# Designing a minibinder for CheY from Deinococcus deserti

The target is CheY, a putative response regulator from Deinococcus deserti.

Target sequence: MSIPQHYLLIDDSPTDQLLAQEAFAQLQPRSTLTCVSSGREALELLESGFSLPDVILLDINMPEMNGLQLLKLLKDQMPLKAIPVVMLSISGAEDDIQQAYRLHASSYLVKSKGFDAFLEQVKSFLRYWQANQVVGASAGR

Starting binder sequence: MSKEEKLLEKLRKEFQKEFEEFFEYFLEDLEDMIEELDINDPEDRQMIENYAERHAAFHGVDPKKYEKEYKELFEKAEKQ

This is the structural model for those sequences.
Amino acid sequence: MSIPQHYLLIDDSPTDQLLAQEAFAQLQPRSTLTCVSSGREALELLESGFSLPDVILLDINMPEMNGLQLLKLLKDQMPLKAIPVVMLSISGAEDDIQQAYRLHASSYLVKSKGFDAFLEQVKSFLRYWQANQVVGASAGR
Amino acid sequence: MSKEEKLLEKLRKEFQKEFEEFFEYFLEDLEDMIEELDINDPEDRQMIENYAERHAAFHGVDPKKYEKEYKELFEKAEKQ
């Protein structure tokens, strides 16, 4: 089992990017987080032939290319189809969640409102994932 | 229990519920990959297995819990 090391955040909010970078630096210093601000920038990076990310974090609410539109494009082609995509959205509407999973998102995370709440949400998600994916040599001894 | 520990437990339950609710969509995704790739090629098979393991891990689910369903997909494809 491989532990994800390289993350790509696709989110047009500079504030959200900075918050995610801070959370990753504190909780997963071995991981790298690359941030891009649009679907076009994401496609250019992903098609450039450099290392692909292990996980994509994709904000739905972007002005030119909606995150669901980008998800569909990613899932239409190998090798991008094999990269797990976690959708990020301010919407908890069931129809939006259903559509994301119909397009084969790996997960859907409703973003908390407000700066402090969103930072704590990102930190909690990273702690949760680290607790479930990192093999601890000292666990249960 | 701290506020952070209660939040993590709530997130765990929500992610596991989502895994179960949308598991059929995920199986469709795996079938699409199996049809596009060659499961007799070790690198392609590893890619599919890694994807399934990562999906379960994001939801806090032990991938061995659904090992039977995954094996059935691979066996179906191997018989063709």

Every structure here is a computed model of binder and target, and every binding outcome is a prediction rather than a measurement.

## Around the target's Tyr101

How does predicted binding shift, if at all, with glutamine in place of Glu18? This glutamate, in the binder's first helix, hydrogen-bonds to target Tyr101.

Result: It shifts upward. Gln18 keeps that bond, packs against Tyr101 and adds a hydrogen bond to the backbone of target Tyr108. An amide can donate hydrogen bonds as well as accept them, which probably suits this site. The variant becomes the parent sequence.

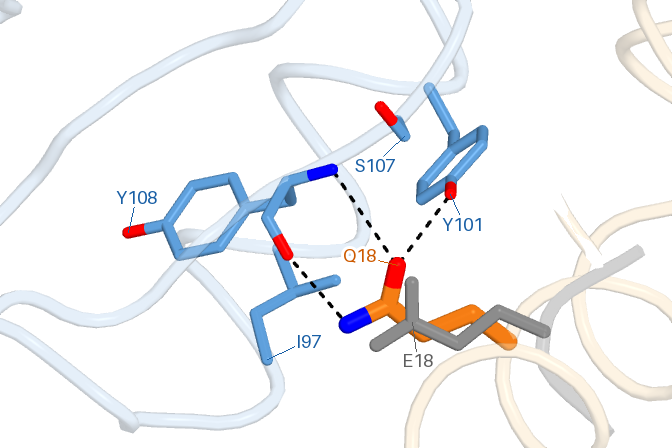
Glutamine in place of Glu18 near target Tyr101 and Tyr108, with the old side chain gray, the new one orange and target residues blue. These views use one predicted model apiece and draw its polar contacts as dashes; a bond that most other predictions lack is treated as absent in the text.

Which way does binding move with histidine in place of Glu21 and methionine in place of Phe22? In the first helix, Glu21 sits near the like-charged target Glu94, while Phe22 rests on target Ile97, Gln98 and Tyr101.

Result: Sharply downward, in the prediction. The binder has no reliable modelled placement, so no contacts can explain the drop or assign it to either replacement. The parent sequence stays.

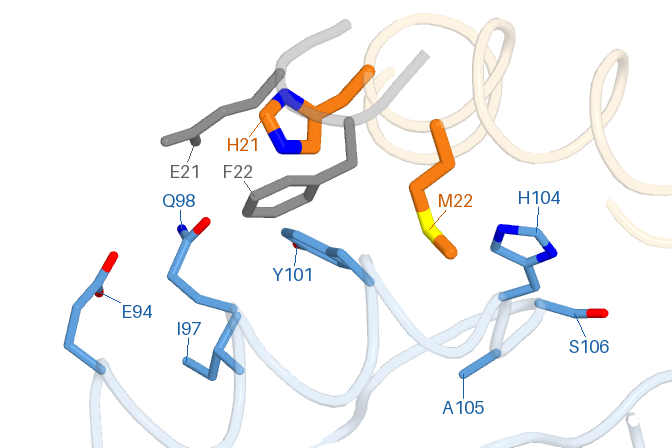
Histidine in place of Glu21 and methionine in place of Phe22, with target Glu94, Ile97, Gln98 and Tyr101.

Would aspartate in place of Glu14 and glutamate in place of His59 give a better binder? Glu14, in the first helix, only grazes target Val110. His59, in the second, hydrogen-bonds to target Tyr101 and the backbone of Ser106, and its own backbone bonds to target Tyr128.

Result: No, a much worse one is predicted. Asp14 makes no lasting contact. Glu59 bonds to target Tyr101 and Ser107 but loses the links to Ser106 and Tyr128. A negative charge may fit poorly here, though the two replacements cannot be separated.

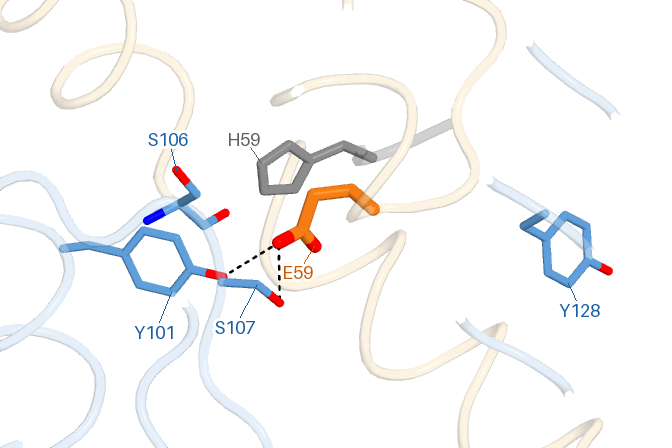
Glutamate in place of His59, with target Tyr101, Ser106, Ser107 and Tyr128.

## From the target's Lys75 to its Trp129

With aspartate in place of Glu21 and arginine in place of Tyr51, is the binder stronger or weaker than the parent sequence? Glu21 lies near target Glu94. Tyr51, in the second helix, hydrogen-bonds to target Lys75 and packs against Ala82 and Pro84.

Result: Far weaker, by prediction, with no dependable bound arrangement. Arginine would bring a positive charge toward target Lys75 and remove a packing ring. That is a plausible cause, but Asp21 may contribute.

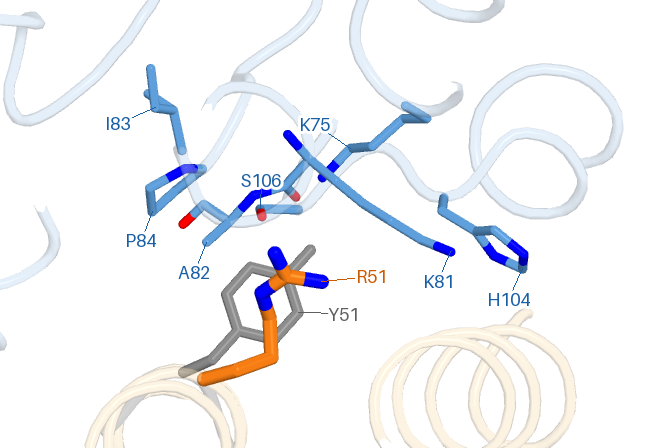
Arginine in place of Tyr51, laid onto the earlier design's pose, with target Lys75, Ala82 and Pro84.

Does tyrosine in place of Asp32, with leucine in place of Tyr51, make a stronger binder? Asp32, in the first helix, just brushes target Lys81 and His104. Tyr51 bridges target Lys75, Ala82 and Pro84.

Result: No, it is predicted to be far weaker, and the model cannot place it with confidence. Leucine is hydrophobic but has no hydroxyl to offer target Lys75. That loss could matter, as could the added bulk at binder position 32.

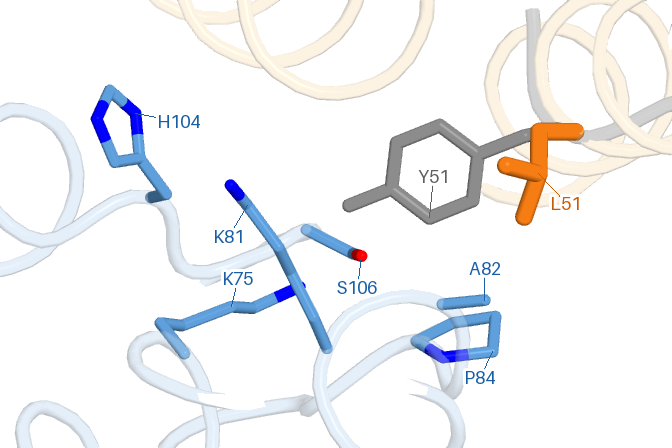
Leucine in place of Tyr51, with target Lys75, Ala82 and Pro84.

What do methionine in place of Phe58 and phenylalanine in place of His59 do to affinity? In the second helix, Phe58 packs against target Pro84, Val86, Ser106 and Trp129. His59 hydrogen-bonds to target Tyr101 and Ser106, and both binder residues bond to target Tyr128 through their backbones.

Result: They lower the predicted affinity. Met58 keeps the packing partners but loses its backbone bond. Phe59 keeps its backbone bond and packs against target Tyr101, Ser106 and Ser107, but its ring cannot replace histidine's hydrogen bonds. The lost polar contacts may account for the pair's decline.

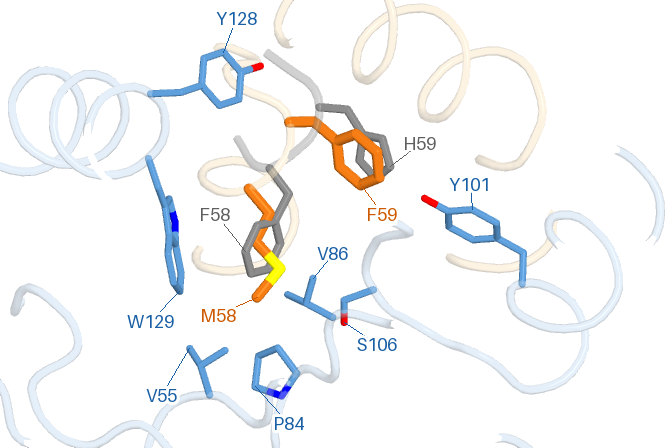
Methionine in place of Phe58 and phenylalanine in place of His59, with target Pro84, Val86, Tyr101, Ser106, Tyr128 and Trp129.

Does binding shift with threonine in place of both Leu8 and Ala57? Leu8, in the first helix, lies against target Ser124 and Tyr128. Ala57, in the second, touches target Asn132.

Result: It hardly shifts in the prediction. Thr8 holds on to Tyr128 but loses Ser124, while Thr57 touches target Met1 and bonds to Asn132 through its backbone. These positions may be tolerant, or small gains and losses may cancel. Neither replacement is kept.

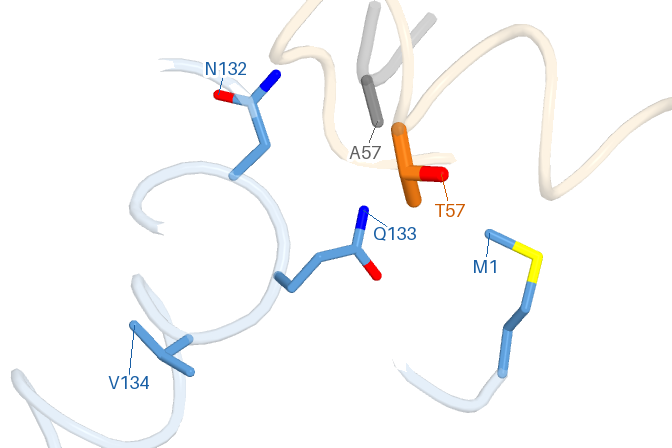
Threonine in place of Ala57, with target Met1 and Asn132.

## The target's Gln98 to His104

Which direction does binding take with phenylalanine in place of Tyr25? This first-helix tyrosine packs against target Gln98, Tyr101 and Arg102. It also hydrogen-bonds to Gln98 and, through its backbone, to target His104.

Result: Neither; predicted binding stays about flat. Phe25 preserves the packing and the backbone bond, giving up the bond to Gln98. The hydroxyl therefore seems dispensable. The parent sequence keeps its tyrosine.

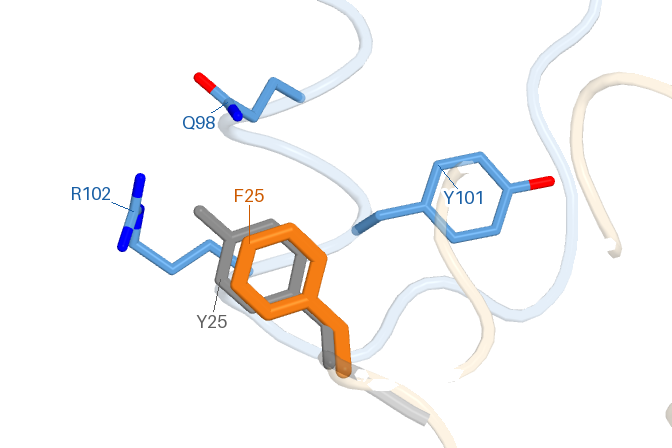
Phenylalanine in place of Tyr25, with target Gln98, Tyr101 and Arg102.

Would arginine in place of Glu14 and tryptophan in place of Tyr25 improve the binder? Glu14 has only a glancing contact with target Val110, whereas Tyr25 nestles against target Gln98, Tyr101 and Arg102.

Result: No, the prediction is much worse, and no convincing complex emerges. Tryptophan may be too large for a site that accepts tyrosine and phenylalanine, but the charge reversal at binder position 14 could also be responsible.

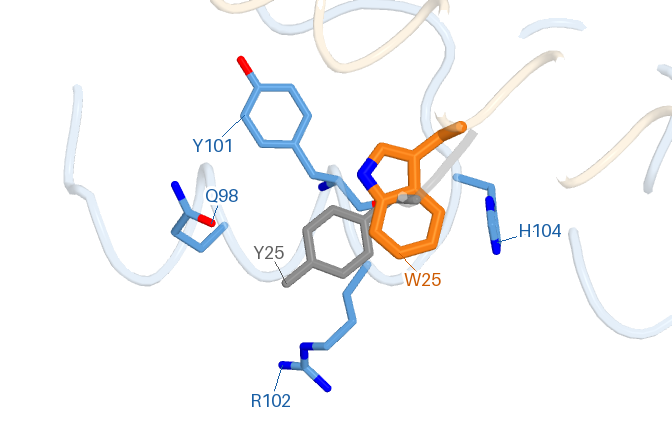
Tryptophan in place of Tyr25, with target Gln98, Tyr101, Arg102 and His104.

Is the binder stronger or weaker with lysine alone in place of Tyr25, the ring lying against target Gln98, Tyr101 and Arg102?

Result: Far weaker, as predicted, with its position on the target left uncertain. Here a single replacement is responsible. Lysine removes the flat packing surface and would put a positive charge near target Arg102, and either could explain the loss.

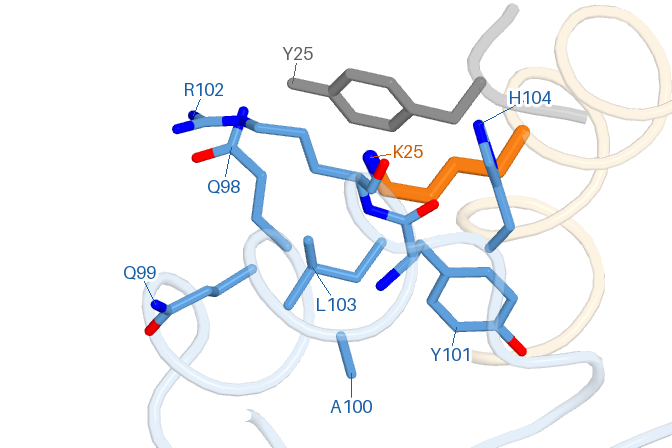
Lysine in place of Tyr25, laid onto the earlier design's pose, with target Gln98, Tyr101 and Arg102.

## The target's Pro84 and Tyr128

Is a variant with threonine in place of Asn50 and phenylalanine in place of Arg54 stronger than the parent sequence? Both sit in the second helix. Asn50 skims target Met1, while Arg54 packs against target Pro84 and hydrogen-bonds to the backbone of the target's Asp54.

Result: Yes, it is predicted to be stronger. Thr50 has no steady partner, and Phe54 packs against target Met1, Pro4 and Pro84. A ring likely suits this nonpolar patch better than a charged side chain, although Phe54 is not tested alone. Both replacements join the parent sequence.

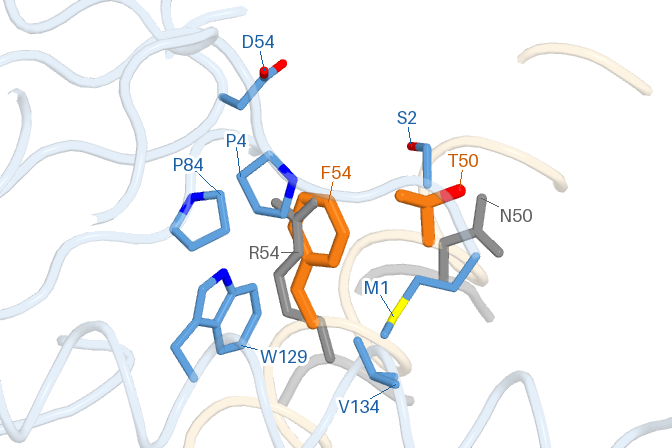
Threonine in place of Asn50 and phenylalanine in place of Arg54, with target Met1, Pro4, Asp54 and Pro84.

What happens to affinity with lysine in place of Phe15 and asparagine back in place of Thr50? Phe15, in the first helix, packs against target Phe125 and Tyr128. Thr50 makes no persistent contact.

Result: Predicted affinity falls. Lys15 still touches target Tyr128 and hydrogen-bonds to Ser107 and the backbone of Tyr108, but it leaves Phe125. Since Asn50 also lacks a stable partner, the likelier cause is trading aromatic packing for a charge in a hydrophobic spot.

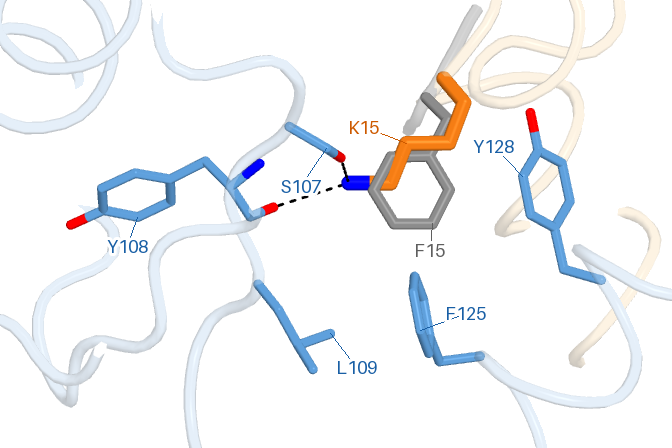
Lysine in place of Phe15, with target Ser107, Tyr108, Phe125 and Tyr128.

## Along the binder's first helix

How does binding shift, if at all, with asparagine in place of Phe22 and glutamate in place of Asp32? Phe22 covers target Ile97, Gln98 and Tyr101, while Asp32 scarcely reaches target Lys81 and His104.

Result: It stays about the same in the prediction. Asn22 retains only the Tyr101 contact, while the longer Glu32 forms a salt bridge with Lys81 and a hydrogen bond to His104. A gain may be offsetting a loss, but the ring at binder position 22 is evidently not indispensable in this setting. The parent sequence is unchanged.

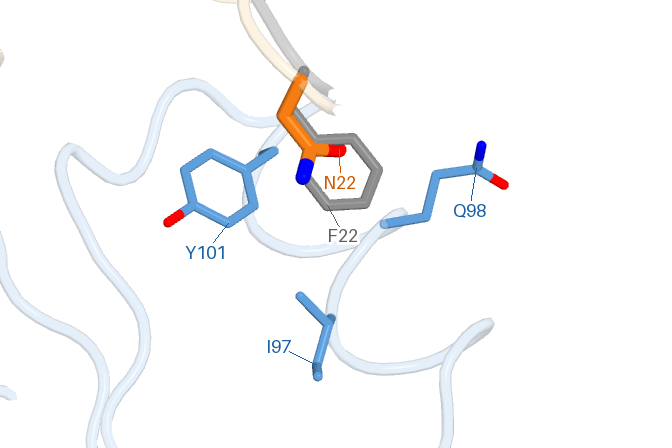
Asparagine in place of Phe22, with target Ile97, Gln98 and Tyr101.

Which way does binding move with glutamate in place of Asp32 and leucine in place of Met33? Asp32 is at the edge of contact with target Lys81 and His104, and Met33 rests on target Ala82.

Result: Upward, according to the prediction. Glu32 again pairs with Lys81, and both bonds to and packs against His104. Leu33 touches target Met78 as well as Ala82. Longer reach for the acid and a snugger hydrophobic fit may both help, though neither is isolated. This variant becomes the parent sequence.

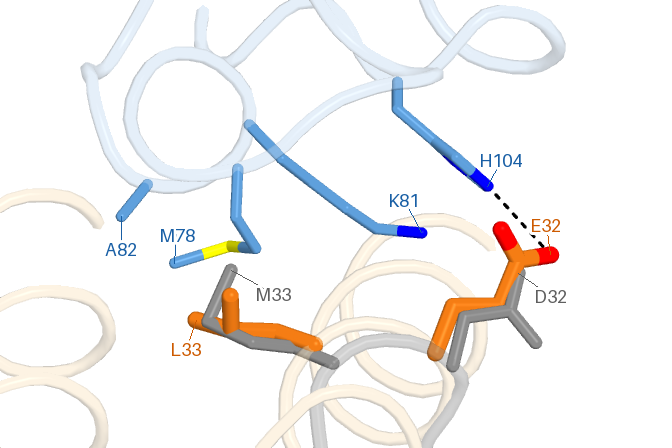
Glutamate in place of Asp32 and leucine in place of Met33, with target Met78, Lys81, Ala82 and His104.

## Across both binder helices

Would asparagine in place of Tyr51 yield a better binder? The tyrosine still hydrogen-bonds to target Lys75 and packs against Ala82 and Pro84.

Result: No, a far worse one is predicted. Asn51 barely reaches Ala82, and the Lys75 and Pro84 contacts disappear. This lone replacement suggests that the site needs tyrosine's long ring and polar tip, consistent with the arginine and leucine variants.

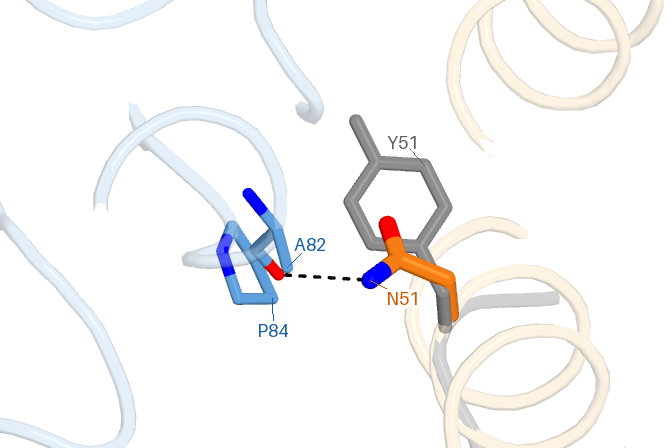
Asparagine in place of Tyr51, with the old binder laid onto the new pose, beside target Ala82 and Pro84.

Do arginine in place of Glu21 and lysine in place of Tyr25 make the binder stronger or weaker? Glu21 remains close to target Glu94, and Tyr25 bonds to target Gln98 while packing against it, Tyr101 and Arg102.

Result: Much weaker in the prediction, with no trustworthy docking arrangement. Arginine could in principle attract target Glu94, but it does not rescue the variant. Lys25 was already damaging alone, so this says little about binder position 21.

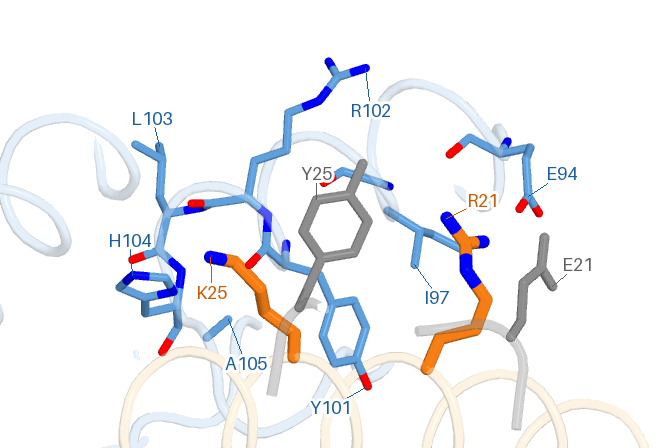
Arginine in place of Glu21 and lysine in place of Tyr25, laid onto the earlier design's pose, with target Glu94, Gln98, Tyr101 and Arg102.

Is the binder stronger with glutamine in place of His55 and tyrosine in place of Phe58? In the second helix, His55 lightly touches target Ser106, and Phe58 packs against target Val86, Phe125 and Trp129.

Result: No, it is predicted to be far weaker. Gln55 has no consistent contact. Tyr58 keeps Trp129 and makes a backbone bond to target Tyr128, but loses Val86 and Phe125. This hydrophobic pocket may not accommodate a hydroxyl, though Gln55 could share the blame.

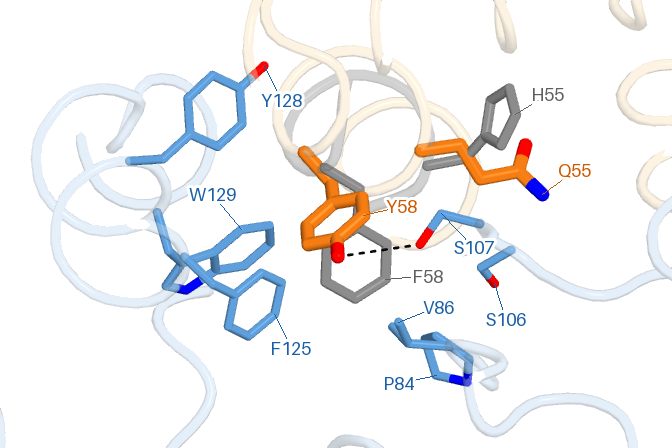
Glutamine in place of His55 and tyrosine in place of Phe58, with target Val86, Ser106, Phe125, Tyr128 and Trp129.

How is affinity affected by phenylalanine in place of Leu11 and tryptophan in place of Leu33? In the first helix, Leu11 meets target Ser124 and Phe125, while Leu33 meets target Met78 and Ala82.

Result: Predicted affinity drops steeply. Both larger residues keep the old partners, with Phe11 adding target Leu109 and Gln121, and Trp33 adding target Lys81. Those contacts do not explain the drop. The extra bulk may disturb the fit nearby, since binder Gln18 loses a bond to target Ser107 and binder Glu32 stops packing against target His104.

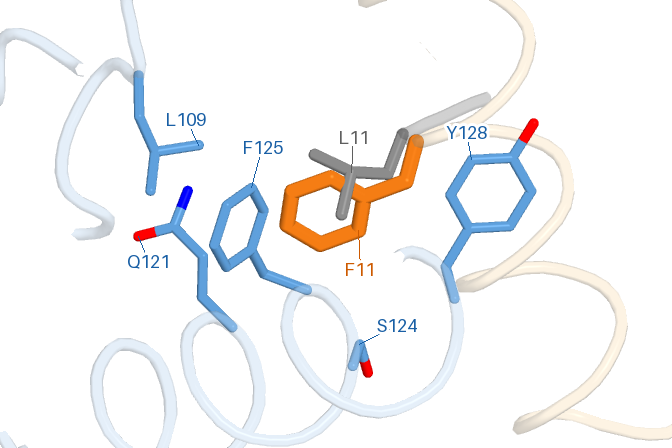
Phenylalanine in place of Leu11, with target Leu109, Gln121, Ser124 and Phe125.

What shift, if any, follows isoleucine in place of Leu7 and histidine in place of Gln18? Leu7, early in the first helix, grazes target Glu120 and Ser124. Gln18 packs against target Tyr101 and hydrogen-bonds to it, Ser107 and the backbone of Tyr108.

Result: Predicted binding shifts downward. Ile7 only brushes Ser124. His18 keeps its Tyr101 contacts but loses the bonds to Ser107 and Tyr108. A rigid ring probably cannot match the reach of glutamine's amide, although Ile7 may also play a part.

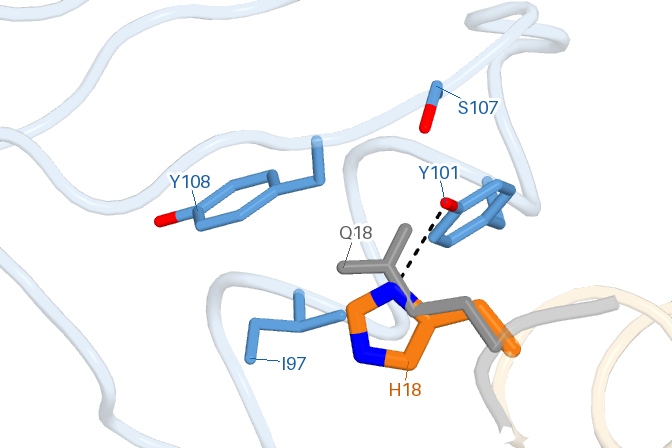
Histidine in place of Gln18, with target Tyr101, Ser107 and Tyr108.

## What this target wants

The best design carries Gln18, Glu32, Leu33, Thr50 and Phe54. It is predicted to bind far better than the starting binder, with a confidently modelled interface.

Final binder sequence: MSKEEKLLEKLRKEFQKQFEEFFEYFLEDLEELIEELDINDPEDRQMIETYAEFHAAFHGVDPKKYEKEYKELFEKAEKQ

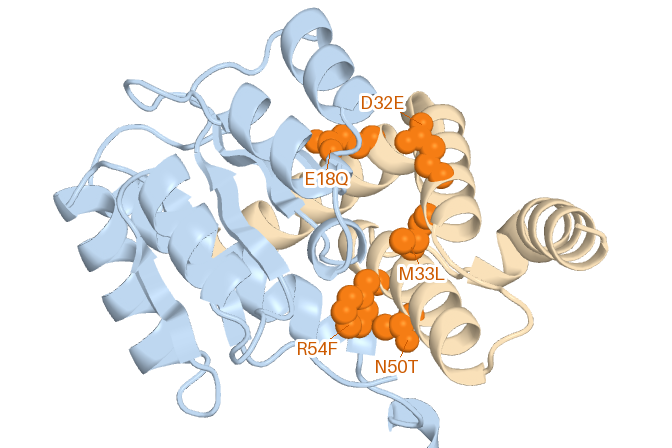
The final complex, with the target pale blue, the binder pale orange and side chains that differ from the start shown as orange spheres.

The clearest lessons come from single replacements. The predictions favor glutamine over glutamate at binder position 18, where it bonds to target Tyr101, Ser107 and Tyr108. They favor tyrosine or phenylalanine at binder position 25, against target Gln98, Tyr101 and Arg102, and tyrosine at binder position 51, spanning target Lys75, Ala82 and Pro84.

Paired replacements give more tentative guidance. The predictions favor phenylalanine at binder positions 15, 54 and 58, covering the target's hydrophobic surface around Pro84, Val86, Phe125, Tyr128 and Trp129. They also favor binder His59 for its hydrogen bonds, binder Glu32 for reaching target Lys81 and His104, and leucines at binder positions 11 and 33.

On the binder, the predictions argue against lysine at position 25 and asparagine at 51, and less certainly against lysine at 15, a hydroxyl at 58, and bulkier rings at 11, 25 and 33. They favor side chains that fit the space and preserve the nearby hydrogen bonds, even when a larger one would touch more of the target.